The target is an ACT domain-containing protein from Aeromicrobium.

Target sequence (residues written without a prefix): MNQQVRPRPAEAGPRAYVVTVSVTANDHGADLLTIASVLHRRGVQVVEADLARPVDGCRVFSATIVSDPARAWTVLRTLENRVDVLGADLFEALDTRVRLAS

Starting antibody Fv (heavy chain H: and light chain L:, each numbered sequentially): VH: QVQLVQSGSELKKPGASVKVSCKASGYSITNQPMNWVRQAPGQGLEWMGWIFAPMNVATYAQGFTGRFVFSLDTSVSTAYLQISSLKAEDTAVYYCARTQPDDDEGDSPGYAMDVWGQGTTVTVSS VL: DIQMTQSPSTLSASVGDRVTITCRASQSINSYLAWYQQKPGKAPKLLIYKASTLQSGVPSRFSGSGSGTEFTLTISSLQPDDFATYYCQQGNNLPLTFGQGTKLEIK

Backbone model:
């Protein structure tokens, strides 16, 4: 029985993640600047990004980033802890969905 | 005070297994990746990989993707390195090392290793 | 994988000397370079992280500089306690990689 769960082994190297962030809508674009600042400071490579139209006073920002799991986790936790963020999620992208920016 | 204390030296025969422990105090081992670093006699430092509990992943450098297994037991704040099917070339000092946390302003220091265990010597001889 | 190459491999110097050790990365690591000191039989000790930031408790005679692919560790006035082996390490990409080491010996 799996009473002690060992983490999944992974080879070293960058992986692709999709981070999604729900924010309160803002007329001045401060929500976009805030999210972009977090991504920049954490040194993740952004492959693509999308900012959805406001719905019910909320917006969803999505980005595909290239990172190791620990840096991706730090991005997620940093975004979740901001006052203007309603929620954030992180998914590992399927290889066929992601193209590296080079 | 952050401290990593490793289990004692091991003398093993080829084909045996060893499990090195690394007990942490002064911080939660789930907050930062725990690195394992090998140093063969008279040689330099070699990153074996790390374990990062929040993402439930253990990442191994090339060359360590077989007989080497990282694990954690958070109830006793301890990281483990298990080496199976020991070979003579596994003779080395094995270190655990904490990945340095971000500073108070949230800026990343990179993946420097700020706190190291004292090392565990594993000797494999016929 | 990012290869880290240190030079020189061995350096002989006298107390009071200014010494410089260099470290080159095979591709840009931005400023995510750490320097370690290791004495025989002991664990490595972090001296400098993020290329130029001194770890708490490290004497101010140690300094680091560089970004991108070329980095230096400088000891401004060598002390007896500084004879050791020094390693650089890139912390930008997995796998994390170390330089081969520079042994600093008394002349």
């Amino acid at each position: 029985m799996n009473q002690q769960v060992r983490p999944r082994p992974a080879e070293a190297g960058p992986r692709a993640y999709v981070v999604t962030v729900s924010v309160t809508a803002n007329d001045h674009g401060a929500d976009l600047l805030t999210i972009a600042s977090v991504l920049h400071r954490r040194g993740v490579q952004v492959v693509e990004a999308d900012l959805a139209r406001p719905v019910d006073g909320c917006r969803v920002f999505s980005a595909t980033i290239v990172s190791d799991p620990a840096r991706a986790w730090t991005v997620l936790r940093t975004l979740e802890n901001r006052v203007d963020v309603l929620g954030a999620d992180l998914f590992e992208a399927l290889d066929t969905r992601v193209r590296l920016a080079s | 005070q952050v401290q990593l204390v490793q289990s004692g030296s091991e003398l093993k025969k080829p084909g045996a297994s060893v499990k090195v422990s690394c007990k942490a105090s002064g911080y939660s081992i789930t907050n930062q990746p725990m690195n394992w670093v090998r140093q063969a006699p008279g040689q330099g430092l070699e990153w074996m990989g790390w374990i990062f509990a929040p993402m439930n992943v253990a990442t191994y450098a090339q060359g360590f993707t077989g007989r080497f297994v990282f694990s954690l037991d958070t109830s006793v704040s301890t990281a483990y390195l298990q080496i199976s099917s020991l070979k003579a070339e596994d003779t080395a000092v094995y270190y655990c090392a904490r990945t340095q946390p971000d500073d108070d302003e949230g800026d990343s220091p990179g993946y420097a290793m700020d706190v190291w265990g004292q090392g565990t010597t594993v000797t494999v001889s016929s | 994988d990012i290869q880290m190459t240190q030079s020189p491999s061995t350096l002989s110097a006298s107390v009071g000397d200014r010494v410089t050790i260099t470290c080159r990365a095979s591709q840009s690591i931005n400023s995510y370079l750490a320097w370690y000191q290791q004495k025989p039989g002991k664990a490595p000790k972090l001296l400098i992280y993020k290329a130029s930031t001194l770890q708490s408790g490290v004497p101010s005679r140690f300094s680091g500089s560089g970004s991108g692919t070329e980095f230096t560790l400088t000891i401004s006035s060598l002390q007896p306690d500084d004879f050791a082996t020094y390693y650089c390490q890139q912390g930008n990409n997995l796998p994390l990689t170390f330089g081969q080491g520079t042994k600093l010996e008394i002349k």

All structures and binding effects described here are inferred by computation, and none has been observed in an experiment.

Candidate 1 introduces H:V57→W and H:D102→E into the starting design, the initial reference. Predicted affinity falls sharply. In the reference, H:V57 of CDR-H2 rests against P69, and H:D102 of CDR-H3 forms a salt bridge with R42. The candidate cannot be placed reliably on the target. Glutamate keeps the charge, so the bulky tryptophan is the likelier culprit, though neither is tested alone.

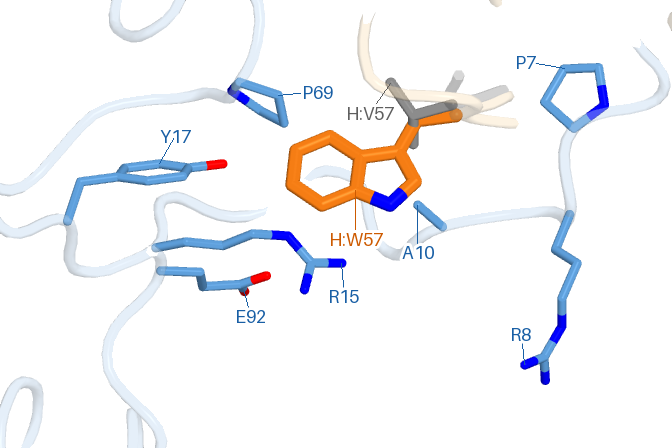
H:V57→W near P7, R8, A10 and P69, with the old side chain gray, the new one orange and target residues blue. Dashes in these pictures mark polar contacts in a single prediction; only those that persist from model to model count as bonds in the text.

Candidate 2 combines H:I51→W and H:N56→M, and ranks about the same. Both original CDR-H2 residues touch P7, and H:N56 also pairs its backbone with R8. Tryptophan keeps P7 and reaches V5, while methionine touches only V5. CDR-H3 gains contact with R41, but H:M55 loses Y17 and L90, and H:V57 loses P69. These shifts may cancel out, and the reference stays.

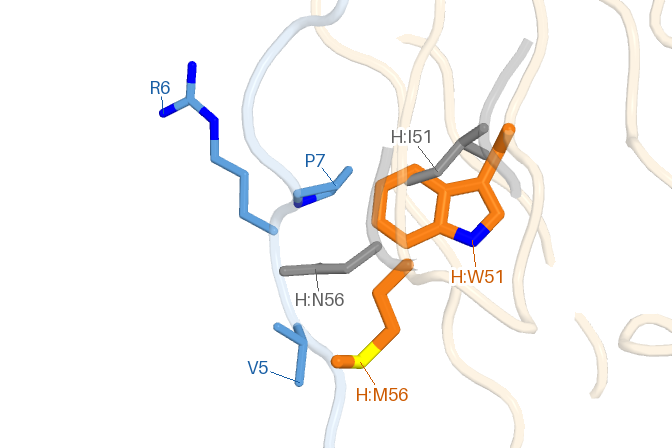
H:I51→W and H:N56→M beside V5, R6 and P7.

Candidate 3, with H:P54→I and H:D107→N, ranks worse. H:P54 in CDR-H2 lies against W73, and H:D107 in CDR-H3 makes a salt bridge with R41. No dependable binding mode emerges for the candidate. Losing either proline's hold on the loop shape or the negative charge facing arginine could be responsible.

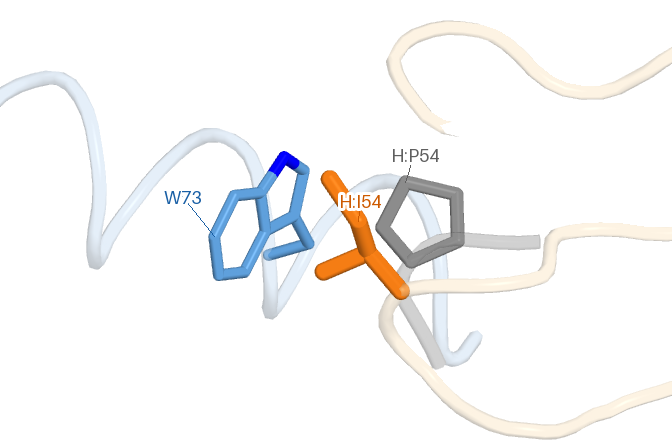
H:P54→I next to W73.

In candidate 4, H:F52→M and H:N56→Y are predicted to diminish binding greatly. The CDR-H2 ring of H:F52 covers A70 and W73 on a target helix, while H:N56 runs alongside P7 and R8. The new complex is too uncertain to read. Flexible methionine may be a poor substitute for a flat ring, or tyrosine may crowd the target's N-terminal loop.

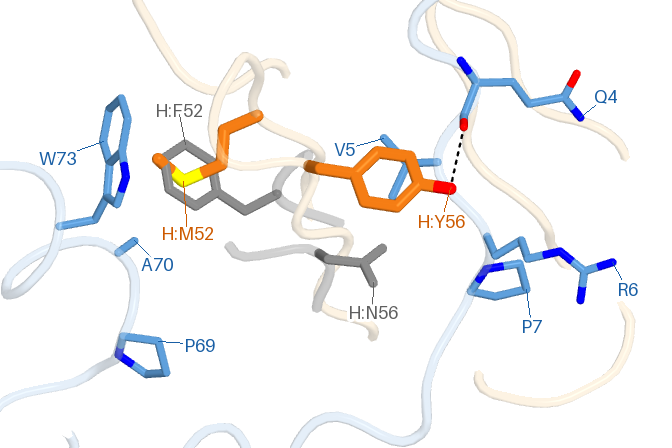
H:F52→M and H:N56→Y with V5, P7, A70 and W73.

Candidate 5 carries H:V57→F and L:P95→V. The modelled interface deteriorates severely. The original residues touch P69 and, from CDR-L3, A12; their replacements have no trustworthy placement. This second aromatic at H:57 suggests limited room there, although removing proline could also reshape CDR-L3.

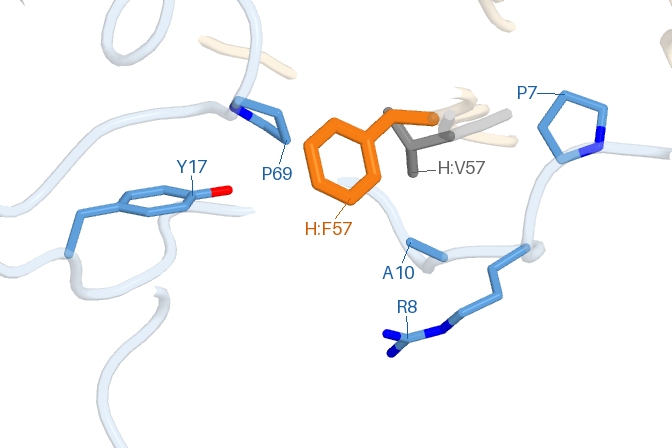
H:V57→F overlaid on the reference pose, near P7, Y17 and P69.

Candidate 6 pairs H:M55→F with H:N56→D and ranks far worse. H:M55 sits in a hydrophobic patch formed by Y17, P69, W73 and L90, and H:N56 borders P7. The candidate's docking is unresolved. A rigid ring may fit the patch less well than pliable methionine, and aspartate brings charge next to a nonpolar residue.

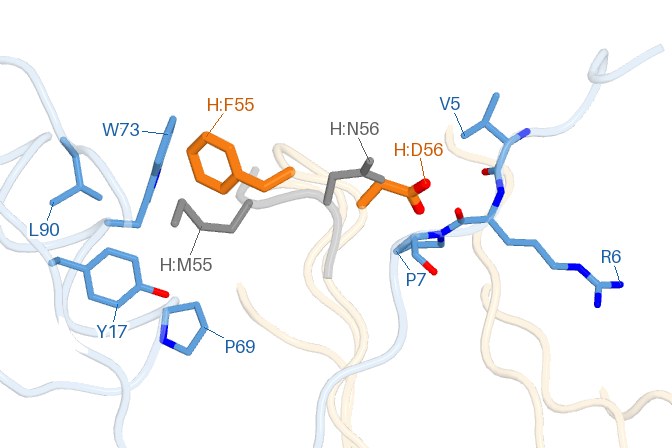
H:M55→F and H:N56→D overlaid on the reference pose, with P7, Y17, P69, W73 and L90.

Candidate 7 makes H:Q100→P and H:P109→T, which are predicted to be harmless. Neither CDR-H3 position touches the target consistently, before or after. Elsewhere, H:W50 reaches D68, H:F52 reaches P69 and the L:G91 backbone bonds to R71. These additions bring no clear advantage, so the reference is unchanged.

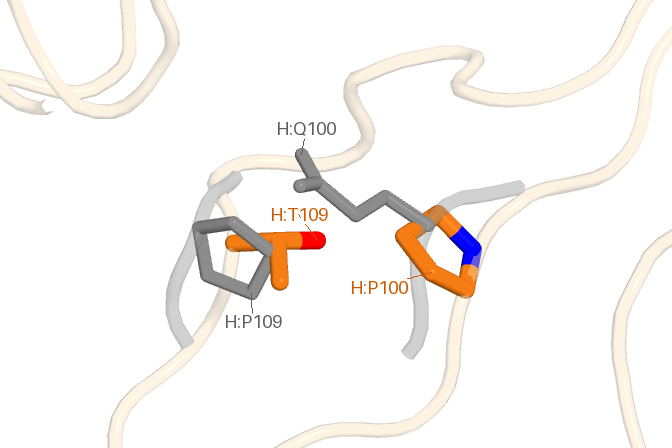
H:Q100→P and H:P109→T, with no target residue close enough to be drawn.

With H:P54→N and H:N56→G in candidate 8, predicted affinity drops steeply. The reference uses these positions to meet W73, P7 and the R8 backbone, but the candidate finds no convincing orientation. Removing a proline and adding a glycine plausibly loosens the tip of CDR-H2.

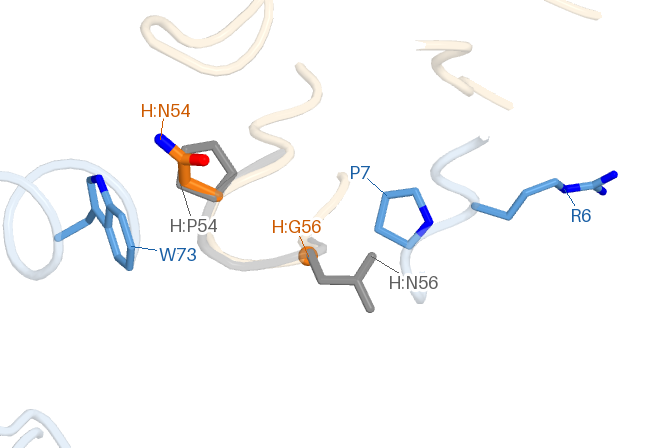
H:P54→N and H:N56→G near R6, P7 and W73.

Candidate 9 introduces H:T59→L and L:N92→L, and the modelled interface improves. At the end of CDR-H2, threonine touches only A12, whereas leucine spans A10, A12 and P69, a nonpolar surface that probably suits it. L:92 in CDR-L3 keeps its backbone hydrogen bond to R71, which needs no asparagine side chain. H:W47 gains A12, H:W50 gains D68 and H:D73 bonds to Q4, while the backbone bonds to R8 and the L:P95 contact with A12 disappear. Both mutations enter the new reference.

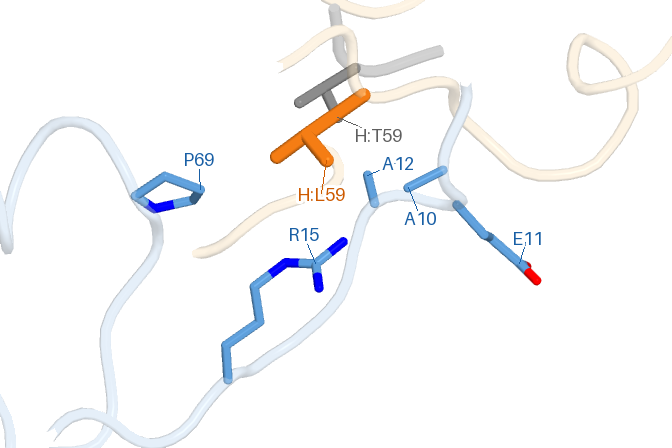
H:T59→L among A10, E11, A12, R15 and P69.

Candidate 10 adds H:L59→I and H:Y111→H, together predicted to boost binding strongly. Isoleucine retains A12 and P69 but trades A10 for R15. In CDR-H3, tyrosine lies against D68 and R71, hydrogen bonding to D68 and the R71 backbone. Histidine also touches and bonds to both, and its compact ring, able to donate and accept hydrogen bonds, may suit this charged pair better. H:F52 gains P69 and L:Y32 gains G43, while L:P95 replaces H:W47 at A12. This becomes the reference.

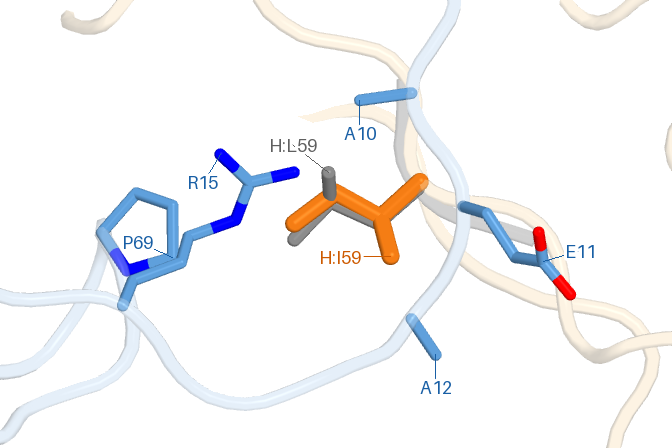
H:L59→I among A10, E11, A12, R15 and P69.

Candidate 11 tries H:W50→G and H:V57→P, a pair predicted to be very harmful. In the reference, these CDR-H2 residues cover D68, A70 and P69; without them the complex is poorly defined. Glycine removes a broad contact surface, and proline may distort the backbone beside the target.

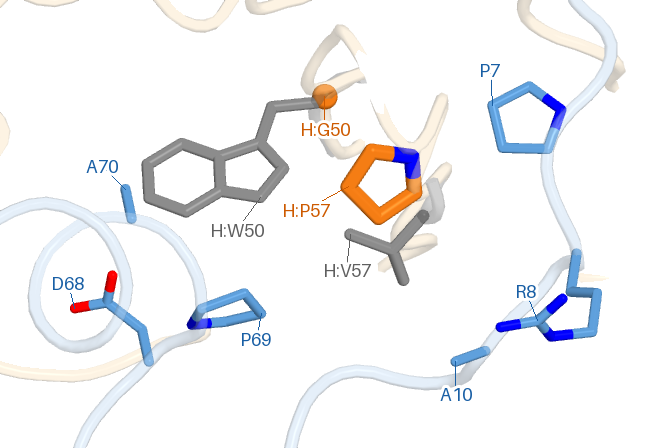
H:W50→G and H:V57→P overlaid on the reference pose, facing D68, P69 and A70.

Candidate 12, carrying H:A58→F and H:D104→N, ranks worse. H:A58 in CDR-H2 pairs its backbone with the target's N-terminal loop. Phenylalanine loses that pairing and leans on P7, which H:I51 no longer reaches, while H:Q62 picks up E11. H:104 in CDR-H3 has no lasting contact in either form. The ring probably disturbs the backbone alignment, though the lost charge may contribute.

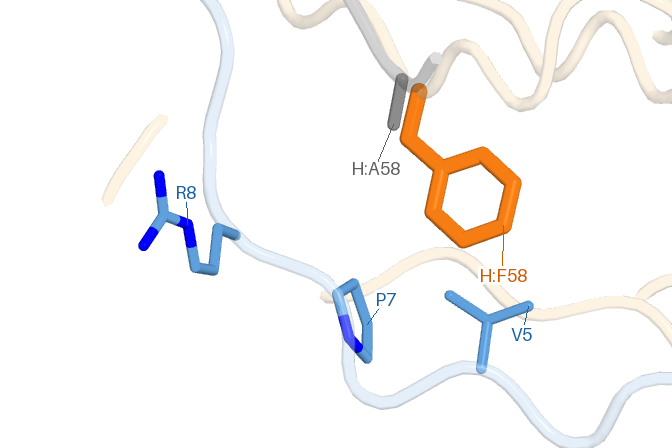
H:A58→F beside V5, P7 and R8.

Candidate 13 makes H:E105→D and L:T53→S, and predicted affinity holds steady. The backbone of H:E105 in CDR-H3 bonds to R41, which the aspartate only grazes. L:53 in CDR-L2 has no persistent contact either way. That bond appears dispensable, and the reference stands.

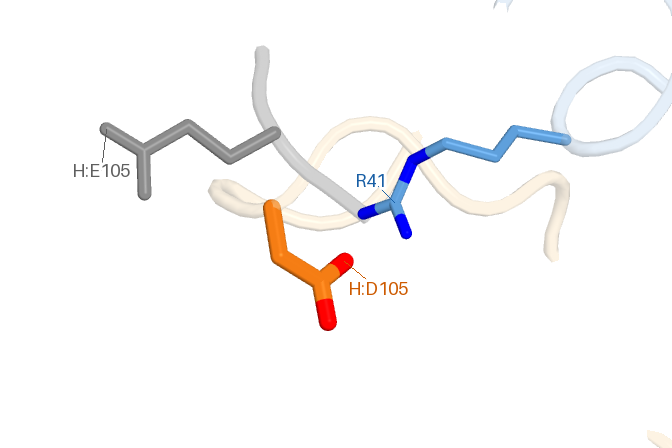
H:E105→D next to R41.

Candidate 14 combines H:V57→T with H:I59→L and ranks better. Threonine, shaped much like valine, keeps P69 and adds a hydroxyl with no evident bonding partner on the target. Leucine exchanges R15 for A10 again. H:W47 takes over A12 from L:P95, and H:A53 reaches V5. The contacts do not show which mutation helps, and both are kept in the new reference. This design differs from candidate 9 only by H:T57 and H:H111, so that pair is predicted to be helpful without isoleucine at H:59.

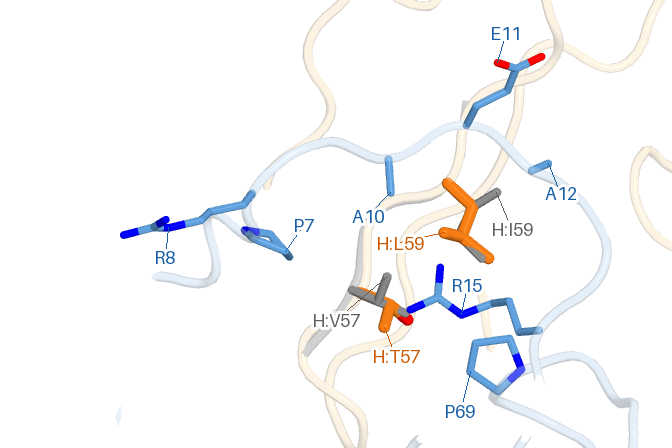
H:V57→T and H:I59→L with A10, A12, R15 and P69.

For candidate 15, H:A53→W and H:H111→N, predicted affinity falls. Tryptophan in CDR-H2 touches V5, just as alanine does. Asparagine preserves histidine's hydrogen bond to D68 but loses the bond to R71 and the ring's close fit against both. In the framework, H:L72 loses its packing with V5 and H:T74 a bond to Q3. Either the missing ring or crowding near the target's N-terminus could explain the decline.

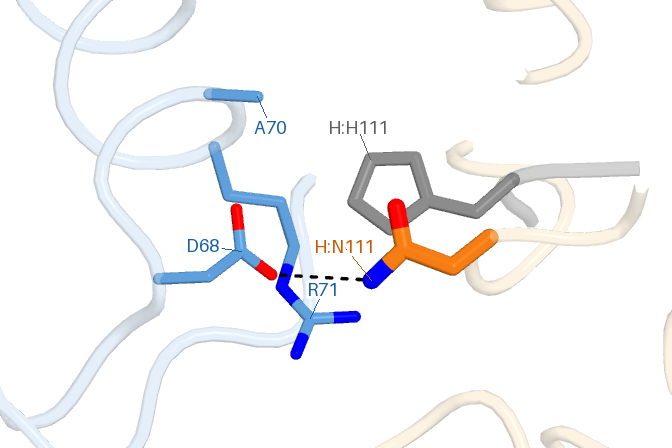
H:H111→N facing D68, A70 and R71.

Candidate 16 introduces H:F52→H and L:Y32→G, and the modelled interface deteriorates drastically. H:F52 covers P69, A70 and W73, while L:Y32 in CDR-L1 touches G43 and bonds to the R41 backbone. The candidate has no credible bound arrangement. Histidine is probably too polar for that patch, and glycine removes the tyrosine's contribution entirely, but the effects cannot be separated.

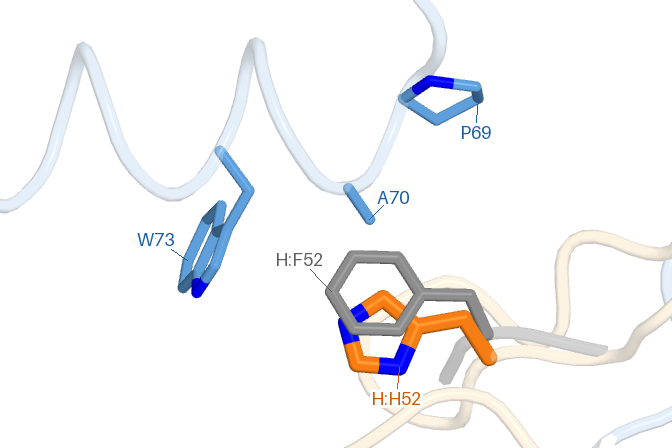
H:F52→H overlaid on the reference pose, near P69, A70 and W73.

The best design is candidate 14, carrying H:V57→T, H:T59→L, H:Y111→H and L:N92→L. It ranks far better than the start, and its interface is predicted with confidence.

Final sequence: VH: QVQLVQSGSELKKPGASVKVSCKASGYSITNQPMNWVRQAPGQGLEWMGWIFAPMNTALYAQGFTGRFVFSLDTSVSTAYLQISSLKAEDTAVYYCARTQPDDDEGDSPGHAMDVWGQGTTVTVSS VL: DIQMTQSPSTLSASVGDRVTITCRASQSINSYLAWYQQKPGKAPKLLIYKASTLQSGVPSRFSGSGSGTEFTLTISSLQPDDFATYYCQQGLNLPLTFGQGTKLEIK

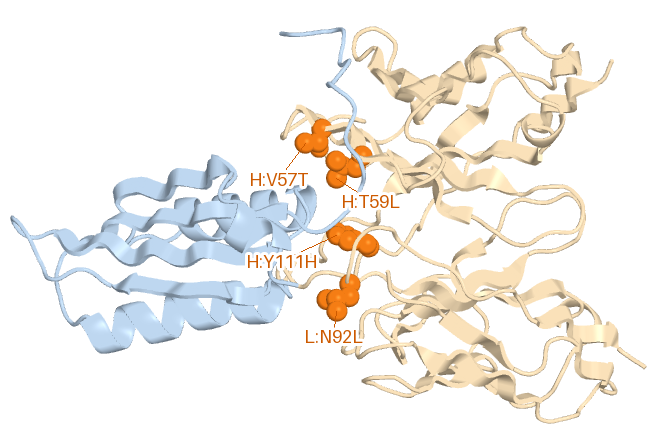
The final complex, with the target pale blue, the binder pale orange and side chains that differ from the start as orange spheres.

The predictions favor a binder whose CDR-H2 covers the largely nonpolar surface around P69, A70 and W73. This calls for aromatics at H:50 and H:52, proline at H:54 and flexible methionine at H:55, reaching Y17 and L90. H:57 suits a small branched residue such as threonine, and H:59 suits leucine or isoleucine between A12 and P69. The target's N-terminal loop is held by backbone pairing with H:A58 and the framework residues H:Y60, H:L72 and H:T74.

On the polar side, the models prefer histidine at H:111 against D68 and R71, and retain an acidic H:D107 opposite R41 and L:Y32 beside G43. L:G91 and L:L92 bond to R71 through their backbones. Because every mutation comes paired with another, individual preferences remain inferences. The predictions argue against aromatics or proline at H:57, bulk at H:58, replacing the ring at H:111 with asparagine, and changes that strip CDR-H2 of its aromatic surface or rigidity.